# Nanobody design review: small ribosomal subunit protein bS6

The target is small ribosomal subunit protein bS6 from Deferribacterales.

Target sequence: MRVYETLFIVKPDLSQEDANKVFEQFKELIVKHNGKILHEEVWGKKTLAYKIQKFSEGYYFLINFEAEADFPKELERRFRLNESVIRFIVIKIDGKKFKLRNQPKKEETTPEEPKETVEEAKNEE

Starting nanobody, numbered sequentially along the chain: EVQLVESGGGLVQPGGSLRLSCAASRFSVSRALMYWVRQAPGKGLEWVSEITPIGGLTKYPDSVKGRFTISRDNAKNTLYLQMNSLRPEDTAVYYCAAMLLPRLGDGSTVAKDYRGQGTLVTVSS

This is the structural model for those sequences.
Amino acid sequence: MRVYETLFIVKPDLSQEDANKVFEQFKELIVKHNGKILHEEVWGKKTLAYKIQKFSEGYYFLINFEAEADFPKELERRFRLNESVIRFIVIKIDGKKFKLRNQPKKEETTPEEPKETVEEAKNEE
Amino acid sequence: EVQLVESGGGLVQPGGSLRLSCAASRFSVSRALMYWVRQAPGKGLEWVSEITPIGGLTKYPDSVKGRFTISRDNAKNTLYLQMNSLRPEDTAVYYCAAMLLPRLGDGSTVAKDYRGQGTLVTVSS
Repeated sequence: MRVYETLFIVKPDLSQEDANKVFEQFKELIVKHNGKILHEEVWGKKTLAYKIQKFSEGYYFLINFEAEADFPKELERRFRLNESVIRFIVIKIDGKKFKLRNQPKKEETTPEEPKETVEEAKNEE
Repeated sequence: EVQLVESGGGLVQPGGSLRLSCAASRFSVSRALMYWVRQAPGKGLEWVSEITPIGGLTKYPDSVKGRFTISRDNAKNTLYLQMNSLRPEDTAVYYCAAMLLPRLGDGSTVAKDYRGQGTLVTVSS
């Protein structure tokens, strides 16, 4: 398992809700391929540095994830096939130097899981 | 900081070919979304090719598909654009460009696009 980061941009003529569905689809894809979501960000609609497919803006999404070494190529292929994704990048991150952008909030919410199986959730950390 | 230096532009007759090069410094081309954009006289920037860092997937708009080929040499840290069957409408300043995700902890929290100074391609009889 290796650590990766992806940023992808969804076309702006979708509603925020429909863009979020695209985001959820790719998170599910990562988990289906035995990956683990480490961190996610929704940056909202932002101006692009140049027009892509006539669009001057798009919805930006970022995911940090763990996956097997052969999955990032499949993720790129799946991004390319999705008509709503107008740009993407996937990079490998040095796992020892990895530091989540806004991580403190996400990691600090784990120790107090209210579920009866909370000890198992702590072990996942 | 990040530097991109294009070369290989010039005057060429319709139907001719040129190969553009882009030397990258202070980042690895294998860790960025590398792309070419062009700006024709009096026009905005137009995306003309890209190559992904992990899978090496390429993409082209219909205006250049089949005539232009993007490639990279990771060992030389260089991006290329082979342009064949050139037409007068291909006349533009061509810019090498990169989208990098900032490393966590380097003070940046947004993706950044970098662009070189450009190289002029003139296609004329």

All structures and outcomes here are computed rather than measured, with each effect judged by comparing predicted interfaces.

## The base of CDR3 and the CDR2 loop

Round 1 makes M99V in CDR3, and the nanobody is predicted to bind worse than the starting design. Methionine lies against R87 and I89 on a target strand, whereas valine reaches only I89. The shorter, branched side chain probably cannot span both, and the starting design remains the incumbent.

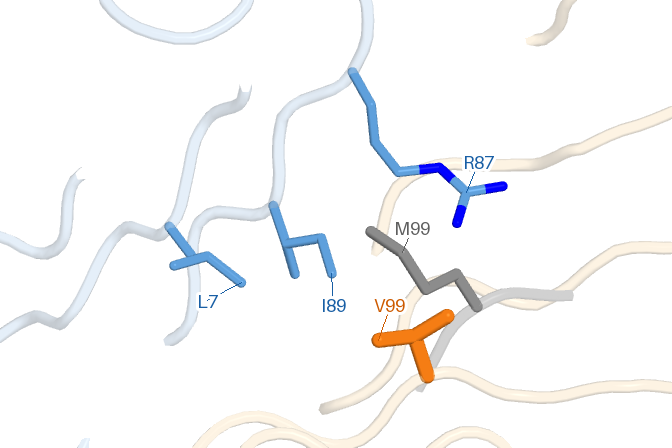
M99V, with the old side chain in gray, the new one in orange and target L7, R87 and I89 in blue. The close-ups each come from a single predicted structure, whose polar contacts are dashed; a bond that most other predictions lack is treated as absent in the text.

Round 2 tries G55L+L57F in CDR2, and the modelled interaction gets weaker. Leucine 55 keeps the backbone hydrogen bond to target E76 and adds contact with K73, while phenylalanine 57 extends from target E76 to R77 and R80. Hydrophobic bulk may suit this charged helix poorly, though neither mutation is tested alone. Both are dropped.

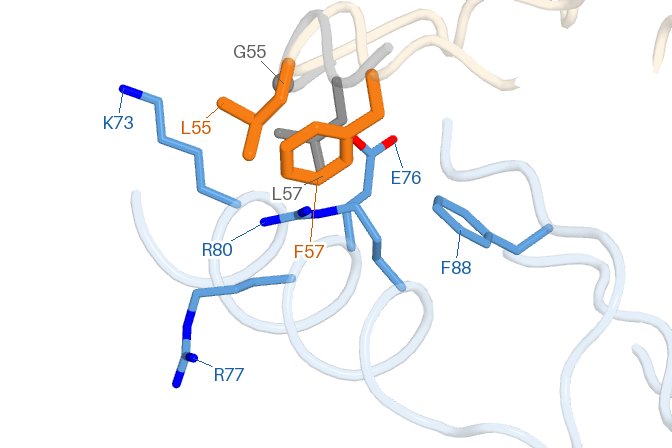
G55L+L57F beside target K73, E76, R77 and R80.

Round 3 brings T52S+P53S to CDR2, and the design is more likely to bind, by the model. Like the threonine before it, S52 hydrogen-bonds to target E76 and touches F88. Position 53 trades proline's contacts with target I89 and I91 for hydrogen bonds to E76, through both backbone and side chain, and to the V90 backbone. The binder's I54 also leaves target Y4 and I91 for K73 and E76, bonding to the latter through its backbone.

Serine offers a hydroxyl and a backbone NH, which proline lacks, so the loop plausibly surrounds the target's carboxylate with more donors. This round cannot divide the credit, and the pair becomes the incumbent.

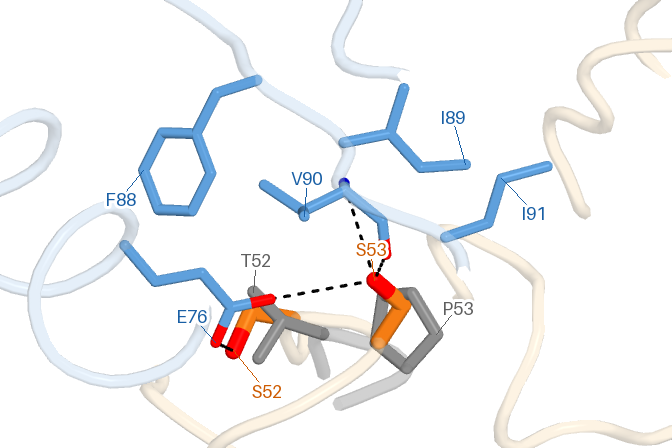
T52S+P53S with target E76, F88, I89, V90 and I91.

With I54V+K112E in round 4, predicted binding stays about the same. In CDR2, valine keeps isoleucine's contacts with target P72, K73, E76 and V90, including the backbone bond to E76. CDR3 position 112 has no lasting partner with either charge. The incumbent stands.

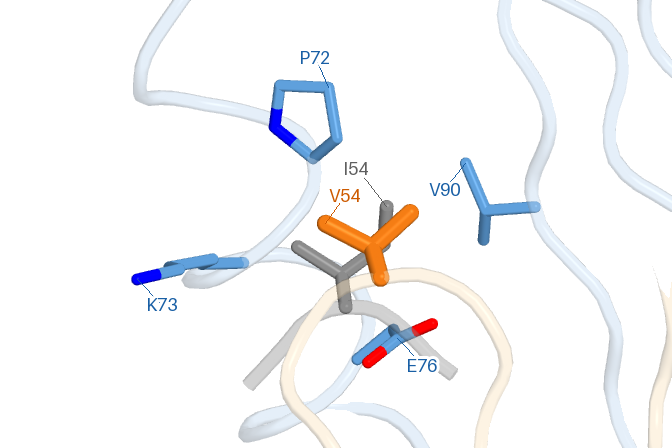
I54V among target P72, K73, E76 and V90.

## The CDR2 flank and the middle of CDR3

Round 5 pairs L57N+L104Y and is predicted to bind worse. In CDR2, asparagine keeps leucine's contact with target E76 but loses R77. In CDR3, tyrosine stays against target R101, adds E5 and F98, and hydrogen-bonds to the K99 backbone. The nanobody also shifts on the target, so the new contacts may come at the expense of the overall fit. Either mutation could be responsible, and neither is kept.

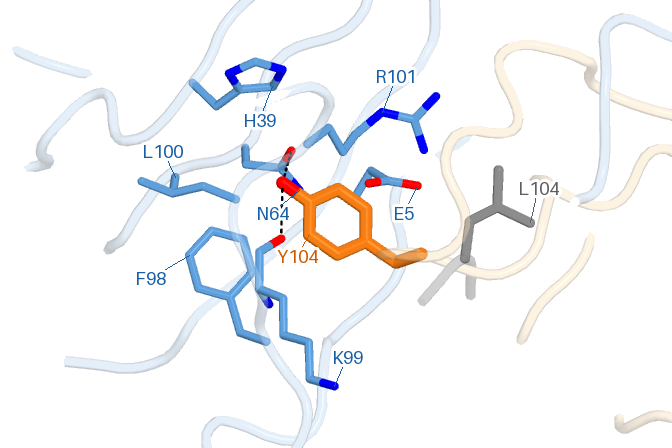
L104Y near target E5, F98, K99 and R101.

Round 6 tests R103Y in CDR3, leaving the modelled interaction essentially unchanged. Arginine only grazes target R101, while tyrosine rests against target K97. Elsewhere, the binder's L57 and K59 pick up target R80. Removing a positive charge near this basic stretch brings no evident gain, so R103 stays.

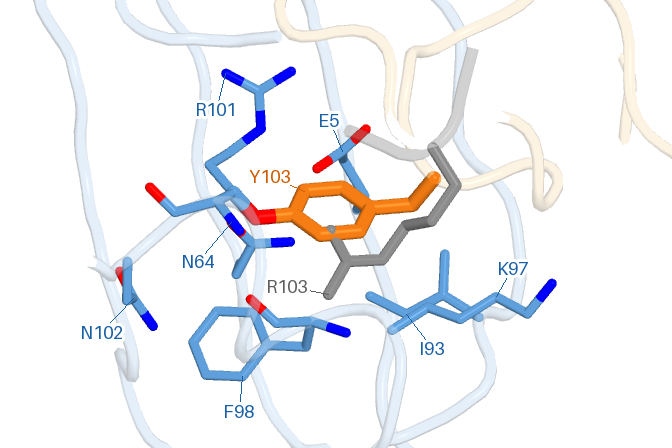
R103Y with target K97, F98, R101 and N102.

## The CDR2 turn and neighboring CDR1

Round 7 makes I54V alone, and the design is about as likely to bind as the incumbent, by the model. Valine loses target K73 this time but retains P72, E76 and V90, along with the backbone bond to E76. Isoleucine's extra methyl group seems dispensable, but the mutation is not adopted.

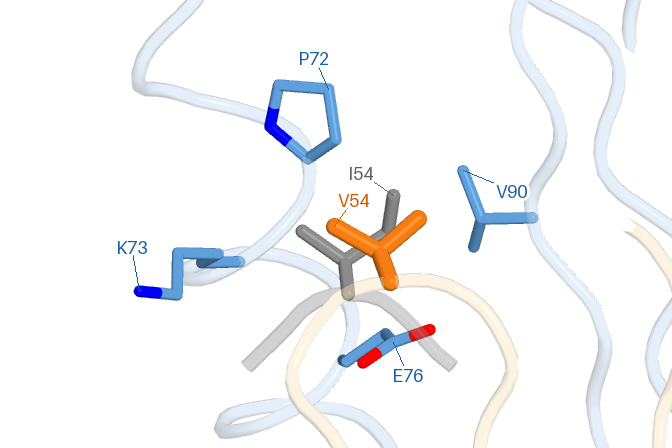
I54V facing target P72, K73, E76 and V90.

Round 8 combines Y35I+I54Q, with little change in predicted binding. Isoleucine at CDR1 position 35 still meets target Y50. Glutamine 54 loses target K73, keeps the other contacts and adds a hydrogen bond to the V90 backbone. Unless the mutations offset each other, both sites appear to allow some variety. The incumbent is retained.

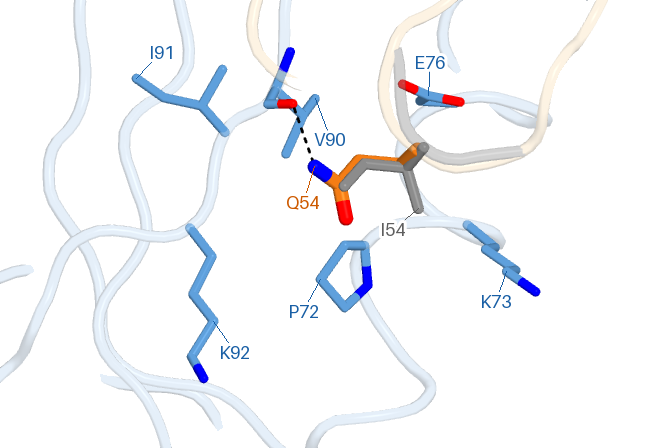
I54Q alongside target P72, K73, E76 and V90.

In round 9, S53P makes the modelled interaction much weaker. Proline returns to target I89 and I91, giving up serine's hydrogen bonds to E76 and V90, and the binder's I54 swings back toward target Y4 and I91. Because the binder's S52 is still present, this reversal isolates position 53 and suggests that its hydrogen bonding was central to round 3. Serine stays.

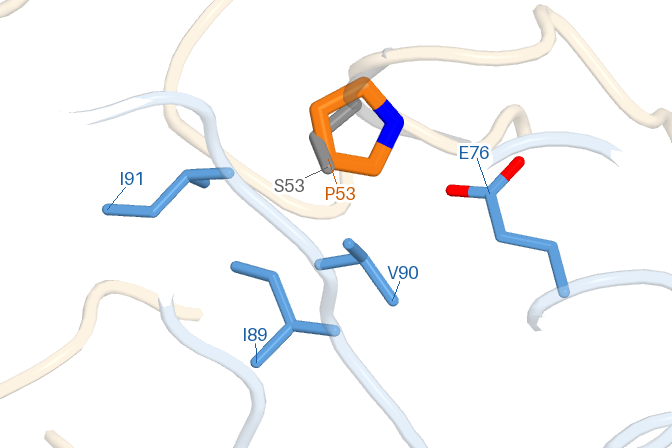
S53P near target E76, I89, V90 and I91, with the old binder laid onto the new pose.

Round 10 tries S52H, which is predicted to bind worse. Histidine remains against target F88 but loses serine's hydrogen bond to E76. Serine and threonine both make that bond, so a small hydroxyl-bearing residue probably fits the geometry better than a ring. The mutation is discarded.

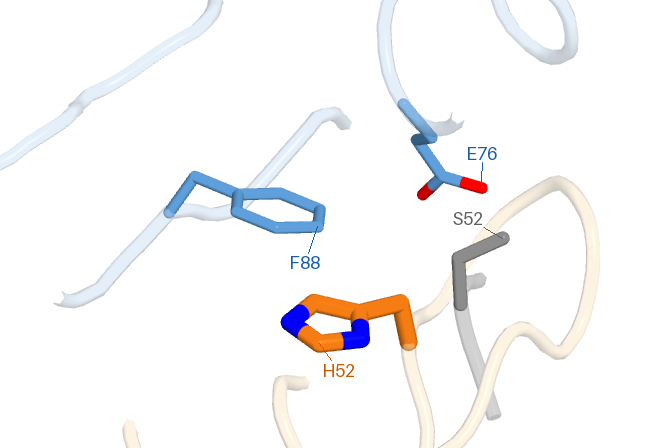
S52H next to target E76 and F88.

## CDR3 and adjacent loops along the target's strands

Round 11 introduces T109D in CDR3, and the modelled interaction holds level. Threonine's contact with target W43 gives way to an aspartate close to the similarly charged target E41, while the binder's L57 gains target R80. The contacts do not clearly explain why the likely repulsion costs so little. T109 is kept.

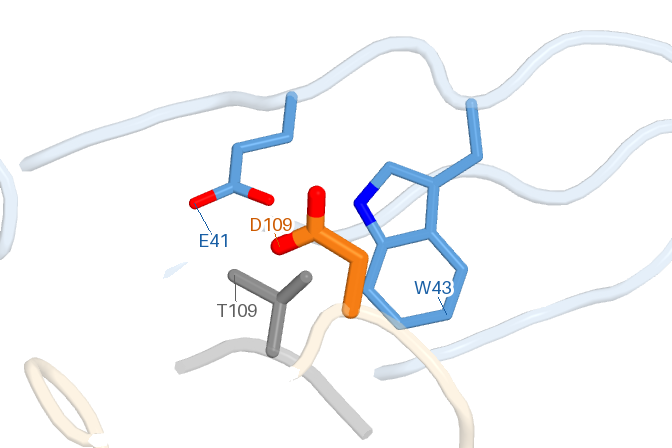
T109D with target E41 and W43.

After G55W+L101W in round 12, the design is less likely to bind, by the model. In CDR2, W55 keeps its backbone bond and adds target K73 and R77. In CDR3, W101 retains leucine's contacts with target E5, L7, I89 and I91 and hydrogen-bonds to E5. However, the nanobody moves, and its S53 loses the side-chain bond to target E76. One or both rings may push CDR2 out of position, and the pair is rejected.

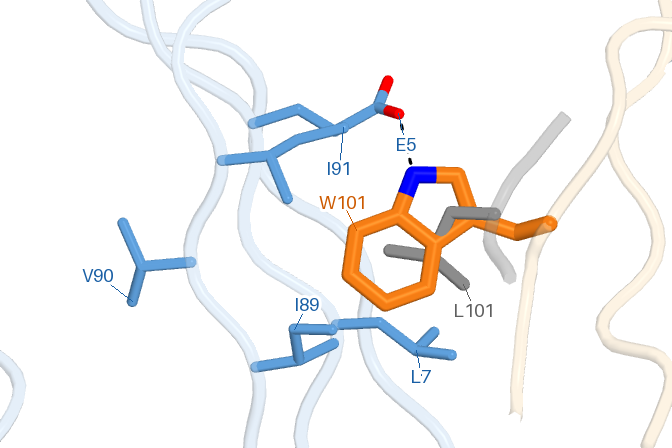
L101W against target E5, L7, I89 and I91, with the old binder superimposed on the new pose.

Round 13 makes R31N+D113F, and the modelled interaction weakens. In CDR1, arginine's hydrogen bond to the target K92 backbone disappears, leaving asparagine just brushing I89 and I91. In CDR3, aspartate's contact with target A49 gives way to phenylalanine's glancing contacts with Y60 and V118. The binding orientation changes too. Either loss could account for the result, and the incumbent keeps both original residues.

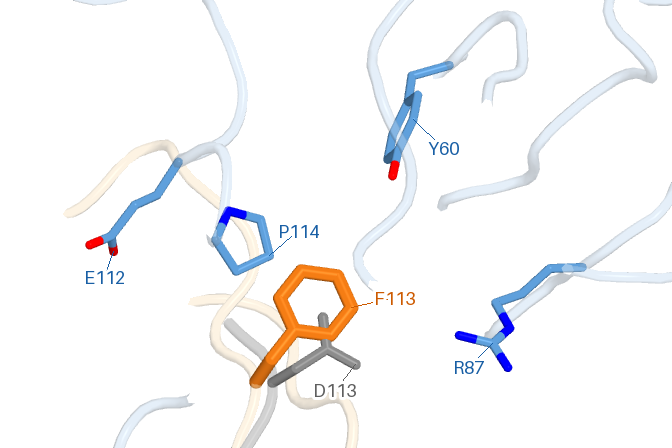
D113F near target Y60 and R87, with the old binder overlaid on the new pose.

Round 14 tests L101A, which is predicted to bind about equally well. Alanine holds target I89 and I91 but loses E5 and L7, and the binder's L104 leaves target R101. In possible compensation, binder P102 meets target L62 and the backbone of binder R103 bonds to target E5. Leucine's full length seems unnecessary, although the incumbent is unchanged.

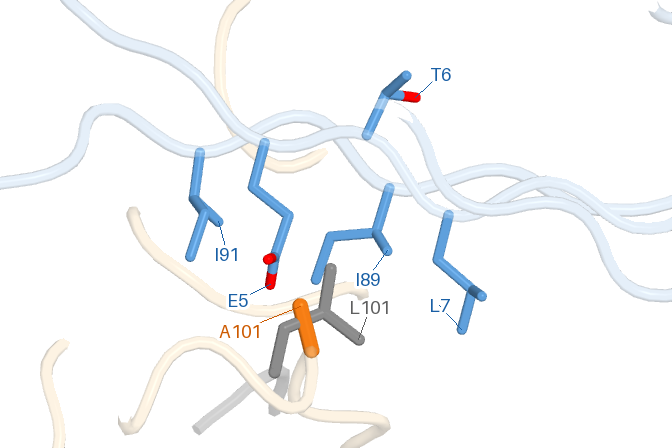
L101A beside target E5, L7, I89 and I91.

Round 15 applies S53W+G105W, and the design is far less likely to bind, by the model. W53 lies against target I91 and K92 without serine's hydrogen bonds to E76 and V90, and binder S52 loses target F88. In CDR3, W105 reaches target K97, where glycine had no regular partner. The result fits round 9's lesson about serine 53, though G105W may contribute. Neither is carried forward.

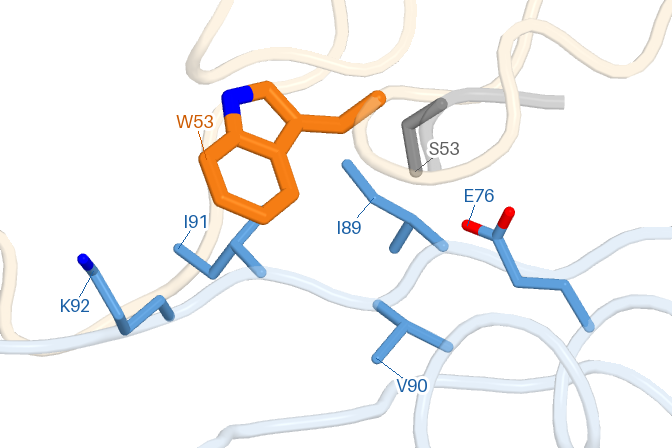
S53W with target E76, V90, I91 and K92.

Round 16 tests L101V, and the modelled interaction gets stronger. Valine keeps target L7 and I89 while releasing E5 and I91. Binder T109 gains target L62, and binder L104 again leaves target R101. A compact hydrophobic residue may let CDR3 settle better than leucine does while still reaching target L7, which alanine misses. L101V joins T52S+P53S in the incumbent.

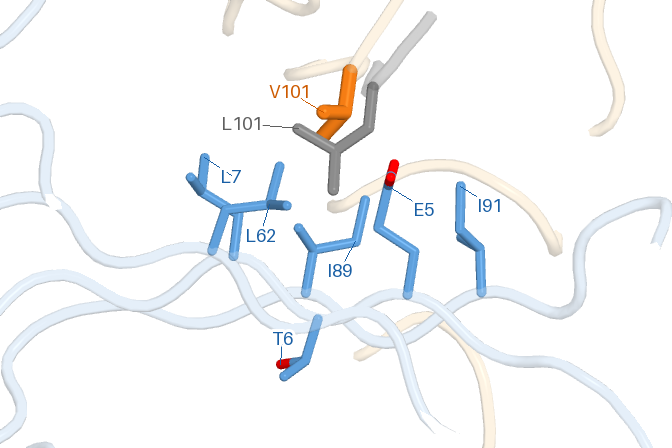
L101V among target E5, L7, L62, I89 and I91.

## CDR1 and the start of CDR2

Round 17 places A32Y in CDR1 and is predicted to bind much worse. Alanine only skims target I89, whereas tyrosine presses against I91 and the nanobody repositions. Target R87 loses both its contact with binder Y35 and its salt bridge with binder D113. The ring probably needs more room than the site offers, so alanine remains.

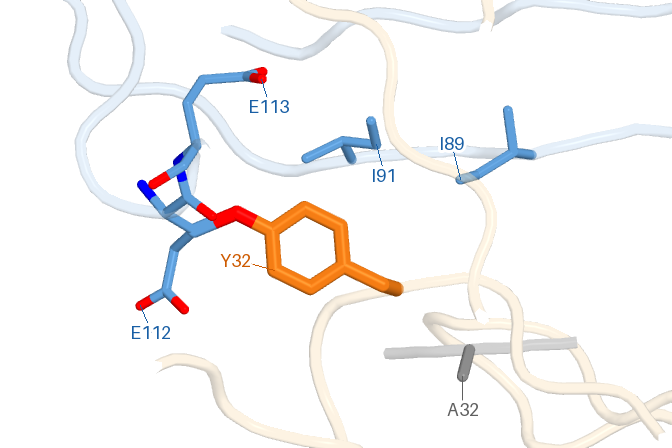
A32Y near target I89 and I91.

With Y35N+E50Q in round 18, the design is less likely to bind, by the model. The binder's Y35 rests on target Y50 and R87, which asparagine scarcely reaches. The binder's E50, in CDR2, forms a salt bridge with target R87, while neutral glutamine merely brushes F88. Loosening the hold on R87 is a plausible cause, though the mutations are not separated. Both are dropped.

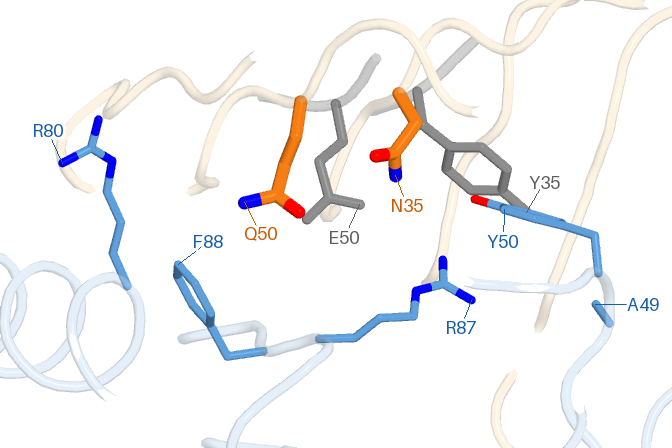
Y35N+E50Q with target Y50, R87 and F88.

## The interface as a whole

The best design carries T52S+P53S+L101V and is predicted to bind far better than the starting nanobody, with a confidently modelled interface.

Final sequence: EVQLVESGGGLVQPGGSLRLSCAASRFSVSRALMYWVRQAPGKGLEWVSEISSIGGLTKYPDSVKGRFTISRDNAKNTLYLQMNSLRPEDTAVYYCAAMLVPRLGDGSTVAKDYRGQGTLVTVSS

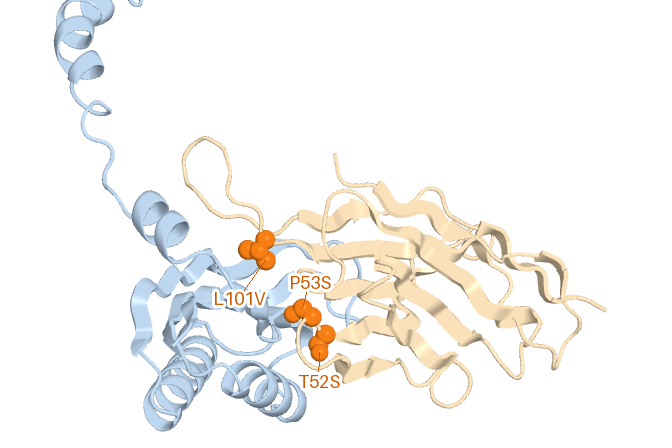
The final complex, with the target in pale blue, the binder in pale orange and the side chains changed by T52S+P53S+L101V as orange spheres.

The predictions favor a CDR2 that surrounds target E76 with hydrogen-bond donors. Serine at binder position 53 has the clearest support, together with a small hydroxyl side chain at 52. Positions 54 and 55 bond through their backbones, and 54 accepts valine as readily as isoleucine.

On the target's strands, they favor hydrophobic residues of matched size against L7 and I89: a long methionine at binder position 99 and a compact valine at 101. They also favor keeping the binder's acidic E50 and D113 beside target R87, its Y35 with framework V37 and W47 against target Y50, and its R31 at the target K92 backbone. That advice is less certain, since these loop residues change only in pairs and the framework is untested.

The predictions argue against proline at binder position 53, histidine at 52 and a large ring at 32. Paired mutations also cast doubt on bulk at 53, 55, 57 and 101. Larger side chains often add contacts here without improving predicted binding, so the safer changes appear to be those that preserve the polar networks around target E76 and R87.